Editing an antibody Fv against a Bacteroidales DUF2442 domain protein

Target, a DUF2442 domain-containing protein from Bacteroidales: MAKEGYWNIIPKIKKIVFPVRGKIGIVLVDGREIIMPISAFPSIKKVPVKERKNWYLTAGGFTWDSCPEVIHIEQVLGNFLKYRHES

Starting Fv: VH: EVQLVESGGGLVQPGGSLRLSCAASGFTDDNYRIHWVRQAPGKGLEWVAGILLSSGYAYYADSVKGRFTISADTSKNTAYLQMNSLRAEDTAVYYCARDEVQLSFYLDYWGQGTLVTVSS VL: DIQMTQSPSSLSASVGDRVTITCRASQDISYFLAWYQQKPGKAPKLLISWASSLESGVPSRFSGSGSGTDFTLTISSLQPEDFATYYCQQFPSRLVTFGQGTKVEIK

Here is the predicted structure of the unmutated complex.
């Protein structure tokens, strides 16, 4: 049987959204949507609200012209190795 | 029909200044950057500067930092390259080109170029 | 900065030949690579984005491949109108860089 969920699927960012005040959403190509507090990302807080639509993809993540940091997919999904689920 | 038209090239002495313009038309929104890419005679492409039109945020190659300033007038869909302290090695055809912001920095439309000659 | 190194600097080939141009990035750029064609006296023209996606109107004899650091532009059957210089360009970095170019001459 194939395992349920997203085992061994490499996550790829499709788009960035701001679904509600104080939250950022990362939409993946595989259909997952990860919604997180902007407060967890100080560099994103520095992006002016009017510039939020001007995100762009870069290798391994996303960022903005006014942002010196790249937000990597590992920062979104967390350190998988610390929270392994035993099968 | 998306078009980019450069103007302002010409002959200038070393140490002089020139201002190039890139007029953009046919774009449906302001979610793009305008770039300047230059090509010295017989040489390859060298990126010079870029600007996000909606915010005015600008980027520069190290070779031109402190001498060149890129700016934009969003009401005219026009980007400008102010070139100061010009040197012989700045002699090139200067192209303007654009990217679509979310697609990162590849250049899908290019102008025809304007020649800048720096010579005594 | 991300440095782009093209190979070869120039080549001569006959109509109908398969031509391969390579491009190497100084660091992992995933699929964020573009190829441009420039004919003498003309502006560059985007051929390929995302390493392998052909732009509209580009003949199917052009193809791109590779990811990470090593990339290839292939012309499967060279035509007289393919005489040009070809440039690769990395695009994940805000500091844009091009390869030095590959001049293709048709014998």
């Amino acid at each position: 049987m194939a395992k349920e969920g997203y085992w061994n699927i490499i996550p790829k960012i499709k788009k960035i959204v701001f679904p509600v005040r104080g939250k950022i959403g990362i939409v993946l190509v595989d259909g997952r949507e990860i919604i997180m507090p902007i407060s967890a990302f100080p560099s994103i807080k520095k992006v002016p609200v009017k510039e939020r639509k001007n995100w762009y993809l870069t290798a391994g993540g996303f960022t903005w012209d006014s942002c010196p940091e790249v937000i990597h997919i590992e920062q979104v999904l967390g350190n998988f190795l610390k929270y392994r689920h035993e099968s | 029909e998306v078009q980019l038209v450069e103007s302002g090239g010409g002959l200038v002495q070393p140490g002089g200044s020139l201002r190039l313009s890139c007029a953009a038309s046919g774009f449906t929104d302001d979610n793009y950057r305008i770039h300047w890419v230059r090509q010295a005679p017989g040489k390859g492409l060298e990126w010079v500067a870029g600007i996000l039109l909606s915010s005015g945020y600008a980027y520069y190659a190290d070779s031109v930092k402190g001498r060149f300033t890129i700016s934009a007038d969003t009401s005219k869909n026009t980007a400008y390259l102010q070139m100061n302290s010009l040197r012989a090695e700045d002699t090139a055809v200067y192209y303007c080109a654009r990217d679509e912001v979310q697609l990162s920095f590849y250049l899908d439309y290019w102008g025809q170029g304007t020649l800048v000659t720096v010579s005594s | 900065d991300i440095q782009m190194t093209q190979s070869p600097s120039s080549l001569s080939a006959s109509v109908g030949d398969r031509v391969t141009i390579t491009c190497r990035a100084s660091q992992d750029i995933s699929y964020f690579l573009a190829w441009y064609q420039q004919k003498p006296g003309k502006a560059p023209k985007l051929l390929i984005s995302w390493a392998s996606s052909l732009e509209s109107g580009v003949p199917s004899r052009f193809s791109g491949s590779g990811s990470g650091t090593d990339f290839t532009l292939t012309i499967s059957s060279l035509q007289p109108e393919d005489f040009a210089t070809y440039y690769c360009q990395q695009f994940p970095s805000r500091l844009v860089t091009f390869g030095q170019g590959t001049k293709v001459e048709i014998k």

The site centers on target residues Lys53 to Ala59, along with Asp65 and Ser66. Tyr56, Leu57 and Thr58 lie in a strand, and the rest in loops. Antibody residues are marked VH or VL and numbered sequentially along each chain; unmarked residues are the target's. All structures and binding changes here are computed, not measured in the lab. Each trial edits the parent, the best design so far, which stays in place unless an edit is carried forward.

Trial 1 is VH L52R, replacing a CDR-H2 leucine that rests against Asn54 and Asp65. The predicted effect on binding is a large reduction. No reliable pose emerges, so new contacts cannot be read, but arginine may be too long and polar for this spot.

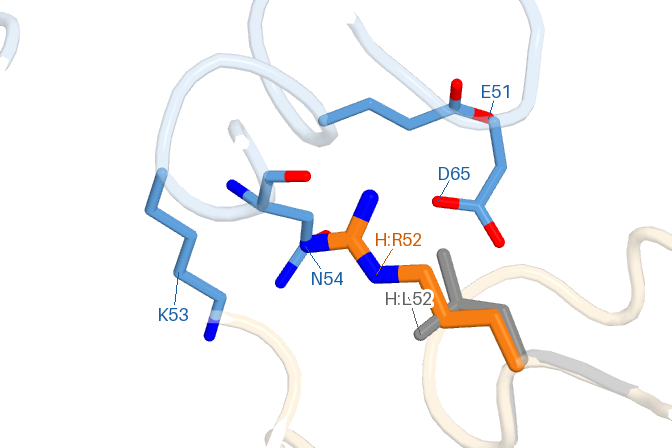
VH L52R overlaid on the parent's pose near Glu51, Lys53, Asn54 and Asp65, with the old side chain gray, the new one orange and target residues blue. Here and below, any dashes link polar atoms that lie close in one sampled model; the text goes by what most predictions agree on, which may be fewer bonds.

Trial 2 is VL P92A, in CDR-L3, where the proline's backbone hydrogen-bonds to Thr58. With this edit, predicted affinity holds steady. Alanine keeps the bond, which needs no particular side chain.

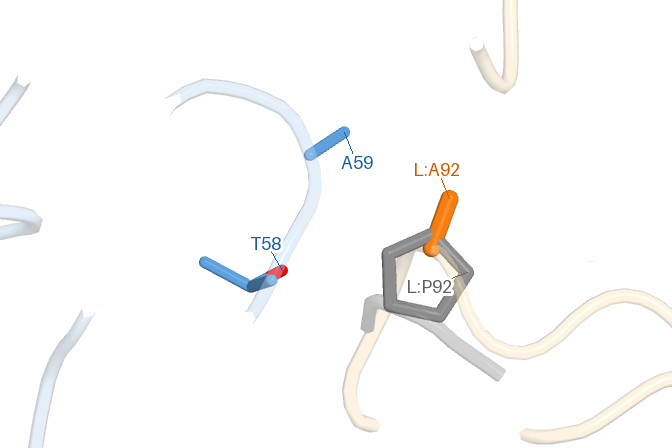
VL P92A beside Thr58 and Ala59.

Trial 3, VL R94V, replaces a CDR-L3 arginine that hydrogen-bonds to the backbone of Trp64, Asp65 and Cys67. Against the parent, it is predicted to lose on binding. The pose becomes uncertain, perhaps because short, uncharged valine cannot supply those bonds.

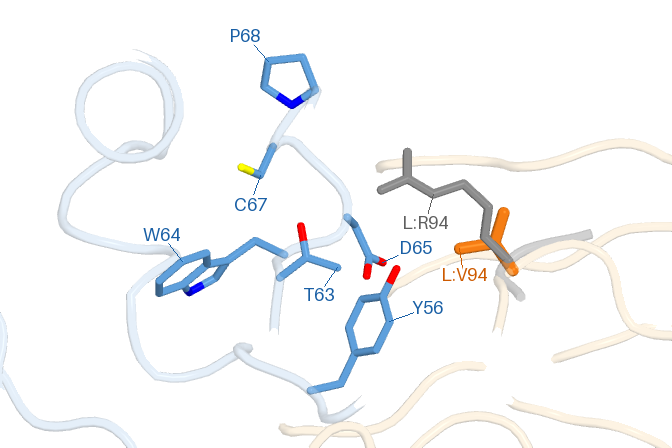
VL R94V near Tyr56, Trp64, Asp65 and Cys67.

Trial 4 is VH D99S/VL P92A. VH Asp99, in CDR-H3, has no lasting target contact, while VL Pro92 bonds to Thr58. The computed outcome is a much more stable complex, and both edits are carried forward. VL Ala92 now makes a backbone-to-backbone bond with Ala59, VH Ser99 makes no steady contact either, and VH Asp30 loses its salt bridge to Lys53. The contacts do not readily explain the gain.

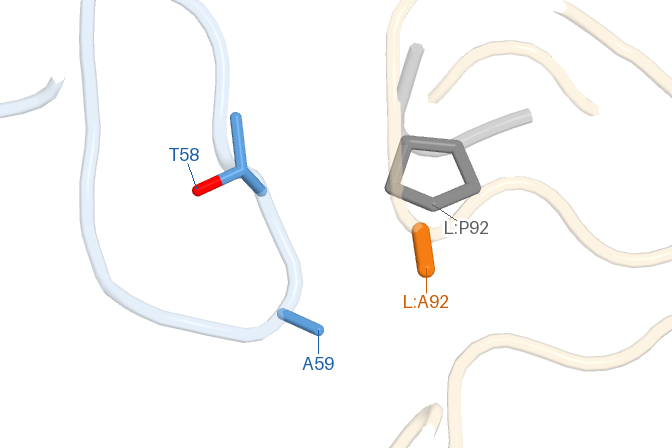
VL P92A with Thr58 and Ala59.

Trial 5, VL A92P, restores proline where alanine bonds to the Ala59 backbone. The predicted effect is an improvement, and the edit is carried forward. Proline bonds to Thr58 again and lies against Ala59, although VL Tyr31 leaves Lys12. Its ring may add useful packing in this background, having shown no advantage in trial 2. The new parent differs from the start only by VH D99S, which isolates that edit as a source of predicted gain. Removing the charge may help CDR-H3 settle.

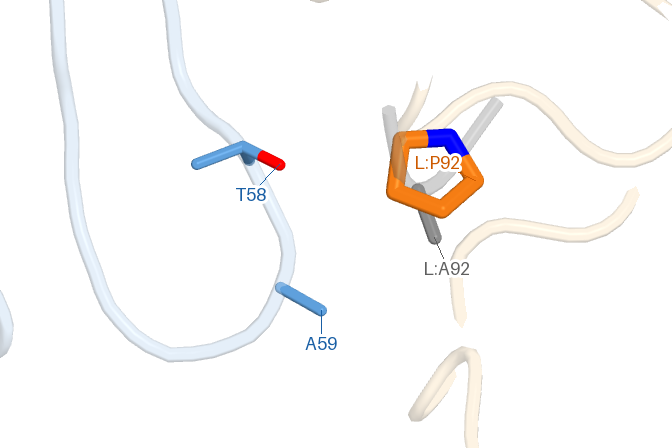
VL A92P beside Thr58 and Ala59.

Trial 6 is VH F105L/VL R94W. VH Phe105, in CDR-H3, packs against Tyr56, and in this parent VL Arg94 forms a salt bridge with Asp65. With these edits, predicted affinity falls. Neither replacement holds a steady contact, and VH Ser104 loses its bond to Leu57 as nearby contacts shift. Losing the aromatic packing, the charge or both could be responsible.

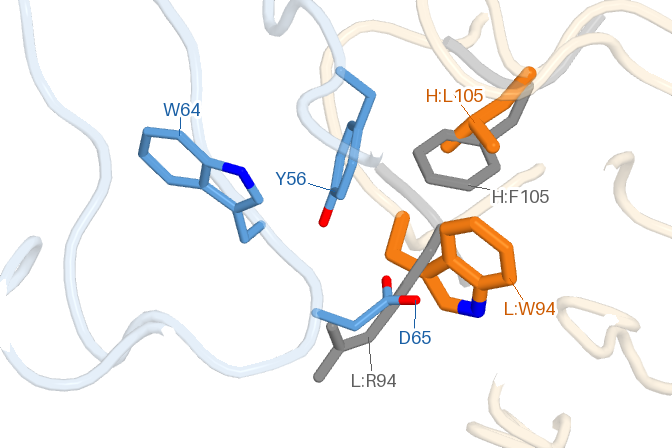
VH F105L/VL R94W around Tyr56, Trp64 and Asp65.

Trial 7 is VH L52R/VL I29M. VH Leu52 now packs only on Asn54, and VL Ile29, in CDR-L1, grazes Ala59. Against the parent, the pair is expected to lose heavily on binding. Methionine still grazes Ala59. Arginine keeps the Asn54 contact and forms salt bridges with Glu51 and Asp65, but VH Ser54, VH Gln102 and VL Pro92 each lose a hydrogen bond. Fitting the arginine in may disturb the interface, consistent with trial 1, though the methionine is not tested alone.

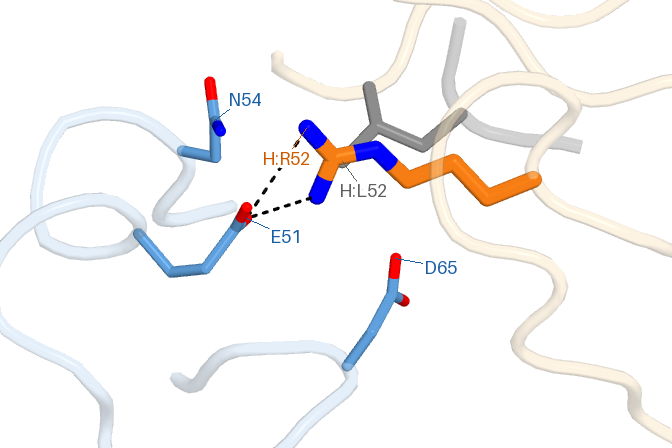
VH L52R among Glu51, Asn54 and Asp65.

Trial 8, VH S104L, replaces a CDR-H3 serine that hydrogen-bonds to the Leu57 backbone. The modelled outcome is a strongly destabilized complex. Leucine finds no steady contact, and the VL Pro92 bond to Thr58 and VL Arg94 salt bridge also vanish. A small hydroxyl probably suits this stretch of target backbone better than a bulky hydrocarbon.

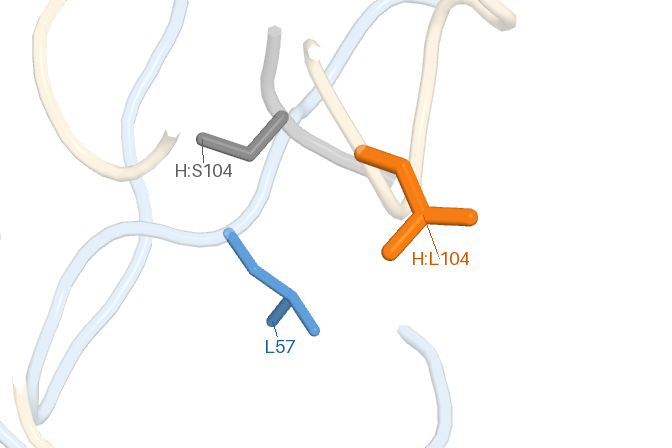
VH S104L next to Leu57.

Trial 9 is VH L52R/VL F32L. VH Leu52 touches Asn54, while VL Phe32, in CDR-L1, covers Leu57, Thr58 and Ala59. The predicted effect is a large reduction in binding. VL Leu32 keeps all three partners. Arginine touches Asn54 and pairs with Asp65, but VH Ser54 and VH Val101 lose Asn54, and VH Tyr57 loses its bond to Asp65. Given trial 1, the arginine is the likelier cause, and the cost of VL F32L remains unknown.

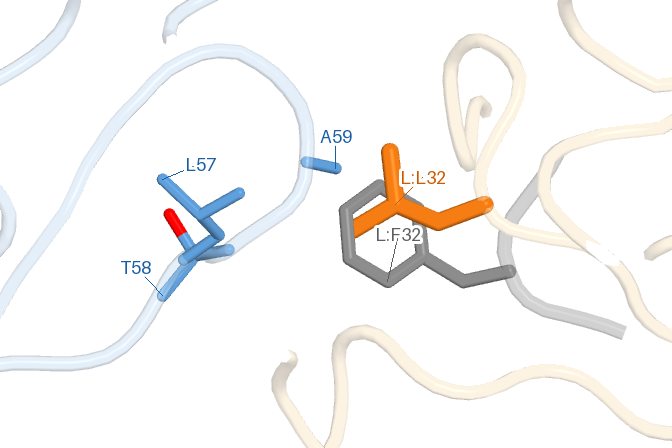
VL F32L against Leu57, Thr58 and Ala59.

Trial 10, VL R94K, changes the arginine paired with Asp65. With this edit, predicted affinity stays about level. Lysine only brushes Tyr56 and Asp65. Considering the valine and tryptophan variants, a nearby positive charge may matter more than the exact salt bridge.

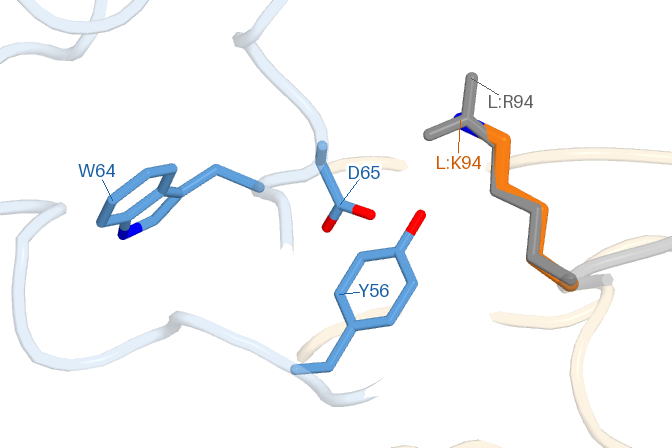
VL R94K near Tyr56, Trp64 and Asp65.

Trial 11, VH S54Q, replaces a CDR-H2 serine hydrogen-bonded to Asn54. Against the parent, it is predicted to tie on binding. Glutamine gives up the bond and only skims Lys53. That bond therefore seems dispensable, and its loss alone is unlikely to explain trials 7 and 9.

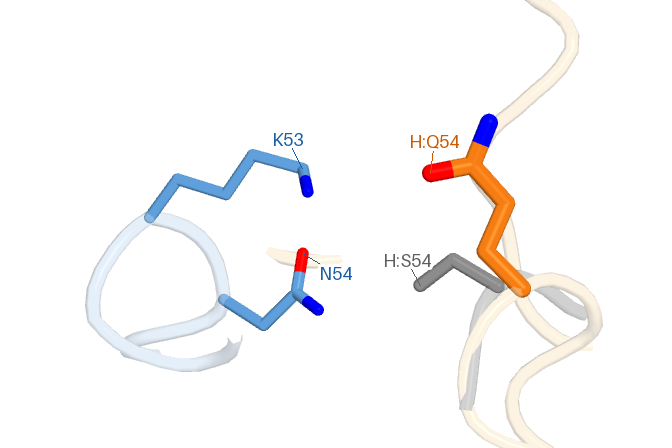
VH S54Q beside Lys53 and Asn54.

Trial 12 is VH S55F/V101Y. VH Ser55, in CDR-H2, lightly touches Glu51, and VH Val101, in CDR-H3, sits against Asn54. The computed outcome is a far less stable complex, with no dependable pose. Two large rings may crowd the site, but their effects cannot be separated.

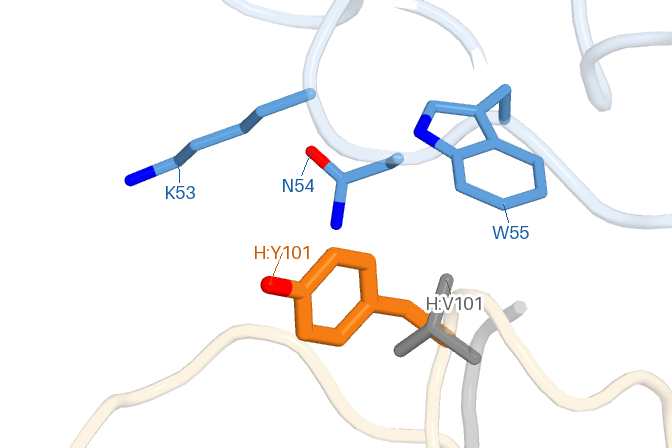
VH V101Y near Lys53, Asn54 and Trp55.

Trial 13, VL F32V, shrinks the ring that spans Leu57 to Ala59. The predicted effect is a reduction in binding. Valine touches Thr58 and Ala59 but misses Leu57. The bonds from VH Ser104 and VL Pro92 and the VL Arg94 salt bridge go too, despite new contacts from VH Tyr59 to Asp65. Valine is probably too short to support this side of the interface.

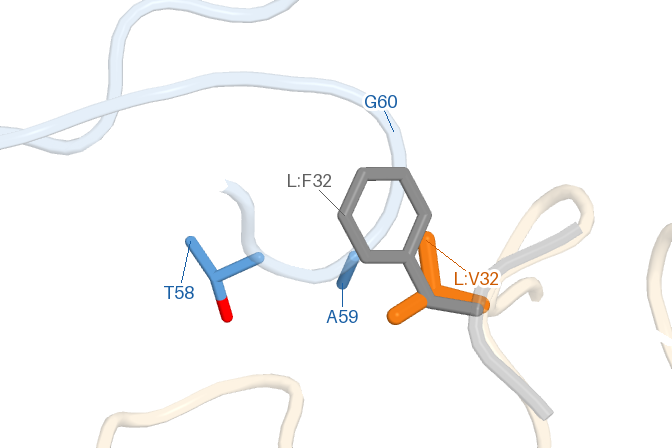
VL F32V near Thr58, Ala59 and Gly60, with the parent overlaid on the new pose.

Trial 14 is VH Q102Y. This CDR-H3 glutamine hydrogen-bonds to the Lys53 backbone, packs on Trp55 and bonds backbone-to-backbone with Leu57. With the edit, predicted affinity falls sharply. Tyrosine keeps all three interactions, so the contacts do not explain the loss.

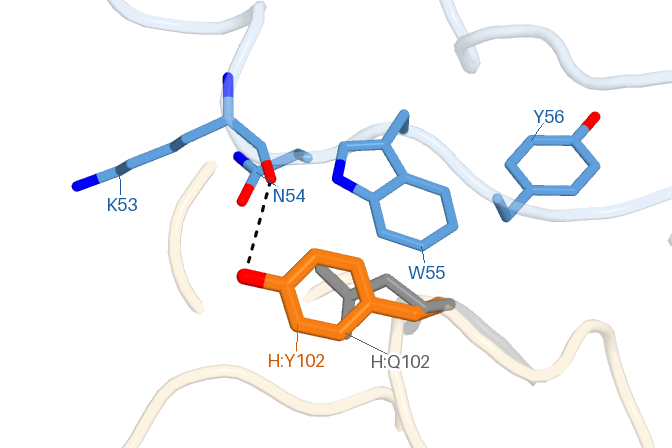
VH Q102Y along Lys53, Asn54, Trp55 and Tyr56.

Trial 15 is VH Y57F/V101L. VH Tyr57, in CDR-H2, packs on Asp65 and hydrogen-bonds to its backbone, while VH Val101 touches Asn54. Against the parent, the pair is expected to lose on binding. Phenylalanine contacts Glu51, Asp65 and Ser66 without the hydrogen bond. Leucine stays on Asn54, though VH Ser54 loses its bond there. The missing hydroxyl or the added bulk could account for the result.

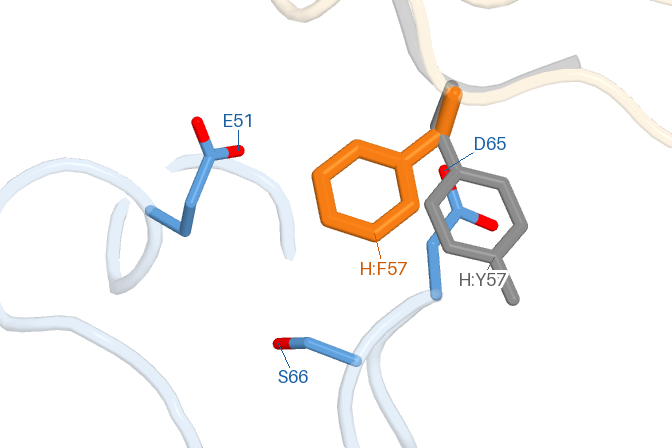
VH Y57F beside Glu51, Asp65 and Ser66.

Trial 16 is VH Q102S/VL P92F. VH Gln102 engages Lys53, Trp55 and Leu57, and VL Pro92 meets Thr58 and Ala59. The modelled outcome is a greatly destabilized complex whose pose is unresolved. Serine may be too short or phenylalanine too large, and the trial cannot tell which.

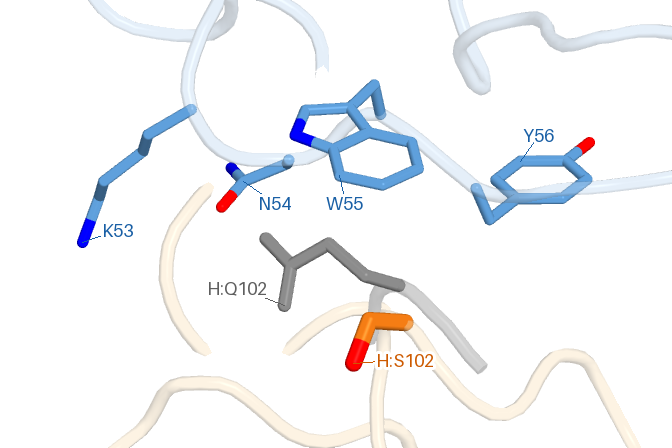
VH Q102S along Lys53, Asn54, Trp55 and Tyr56.

The best design is the one from trial 5, carrying only VH D99S. It is predicted to bind far better than the start, with moderate confidence in the modelled interface.

Final Fv: VH: EVQLVESGGGLVQPGGSLRLSCAASGFTDDNYRIHWVRQAPGKGLEWVAGILLSSGYAYYADSVKGRFTISADTSKNTAYLQMNSLRAEDTAVYYCARSEVQLSFYLDYWGQGTLVTVSS VL: DIQMTQSPSSLSASVGDRVTITCRASQDISYFLAWYQQKPGKAPKLLISWASSLESGVPSRFSGSGSGTDFTLTISSLQPEDFATYYCQQFPSRLVTFGQGTKVEIK

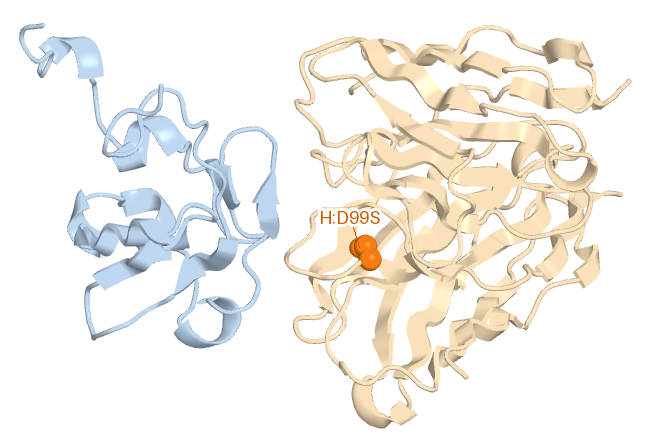
The final complex, with the target pale blue, the Fv pale orange and the changed side chain, VH Ser99, as orange spheres.

For this target, the predictions favor hydrogen bonds to its backbone, supported by well-sized packing residues. The clearest preferences are small, polar VH Ser104 at Leu57, VH Gln102 along Lys53 and Trp55, VL Phe32 across Leu57 to Ala59, nonpolar VH Leu52 against Asn54, and arginine or lysine at VL 94 near Asp65. Away from direct contact, they favor serine over aspartate at VH 99, and with it proline over alanine at VL 92. VH Tyr57, VH Val101 and VH Phe105 look worth keeping, though they are changed only in pairs, while VH 54 tolerates glutamine. The predictions argue against leucine at VH 104, tyrosine at VH 102, valine at VL 32 or VL 94, and arginine at VH 52, even when it forms new salt bridges.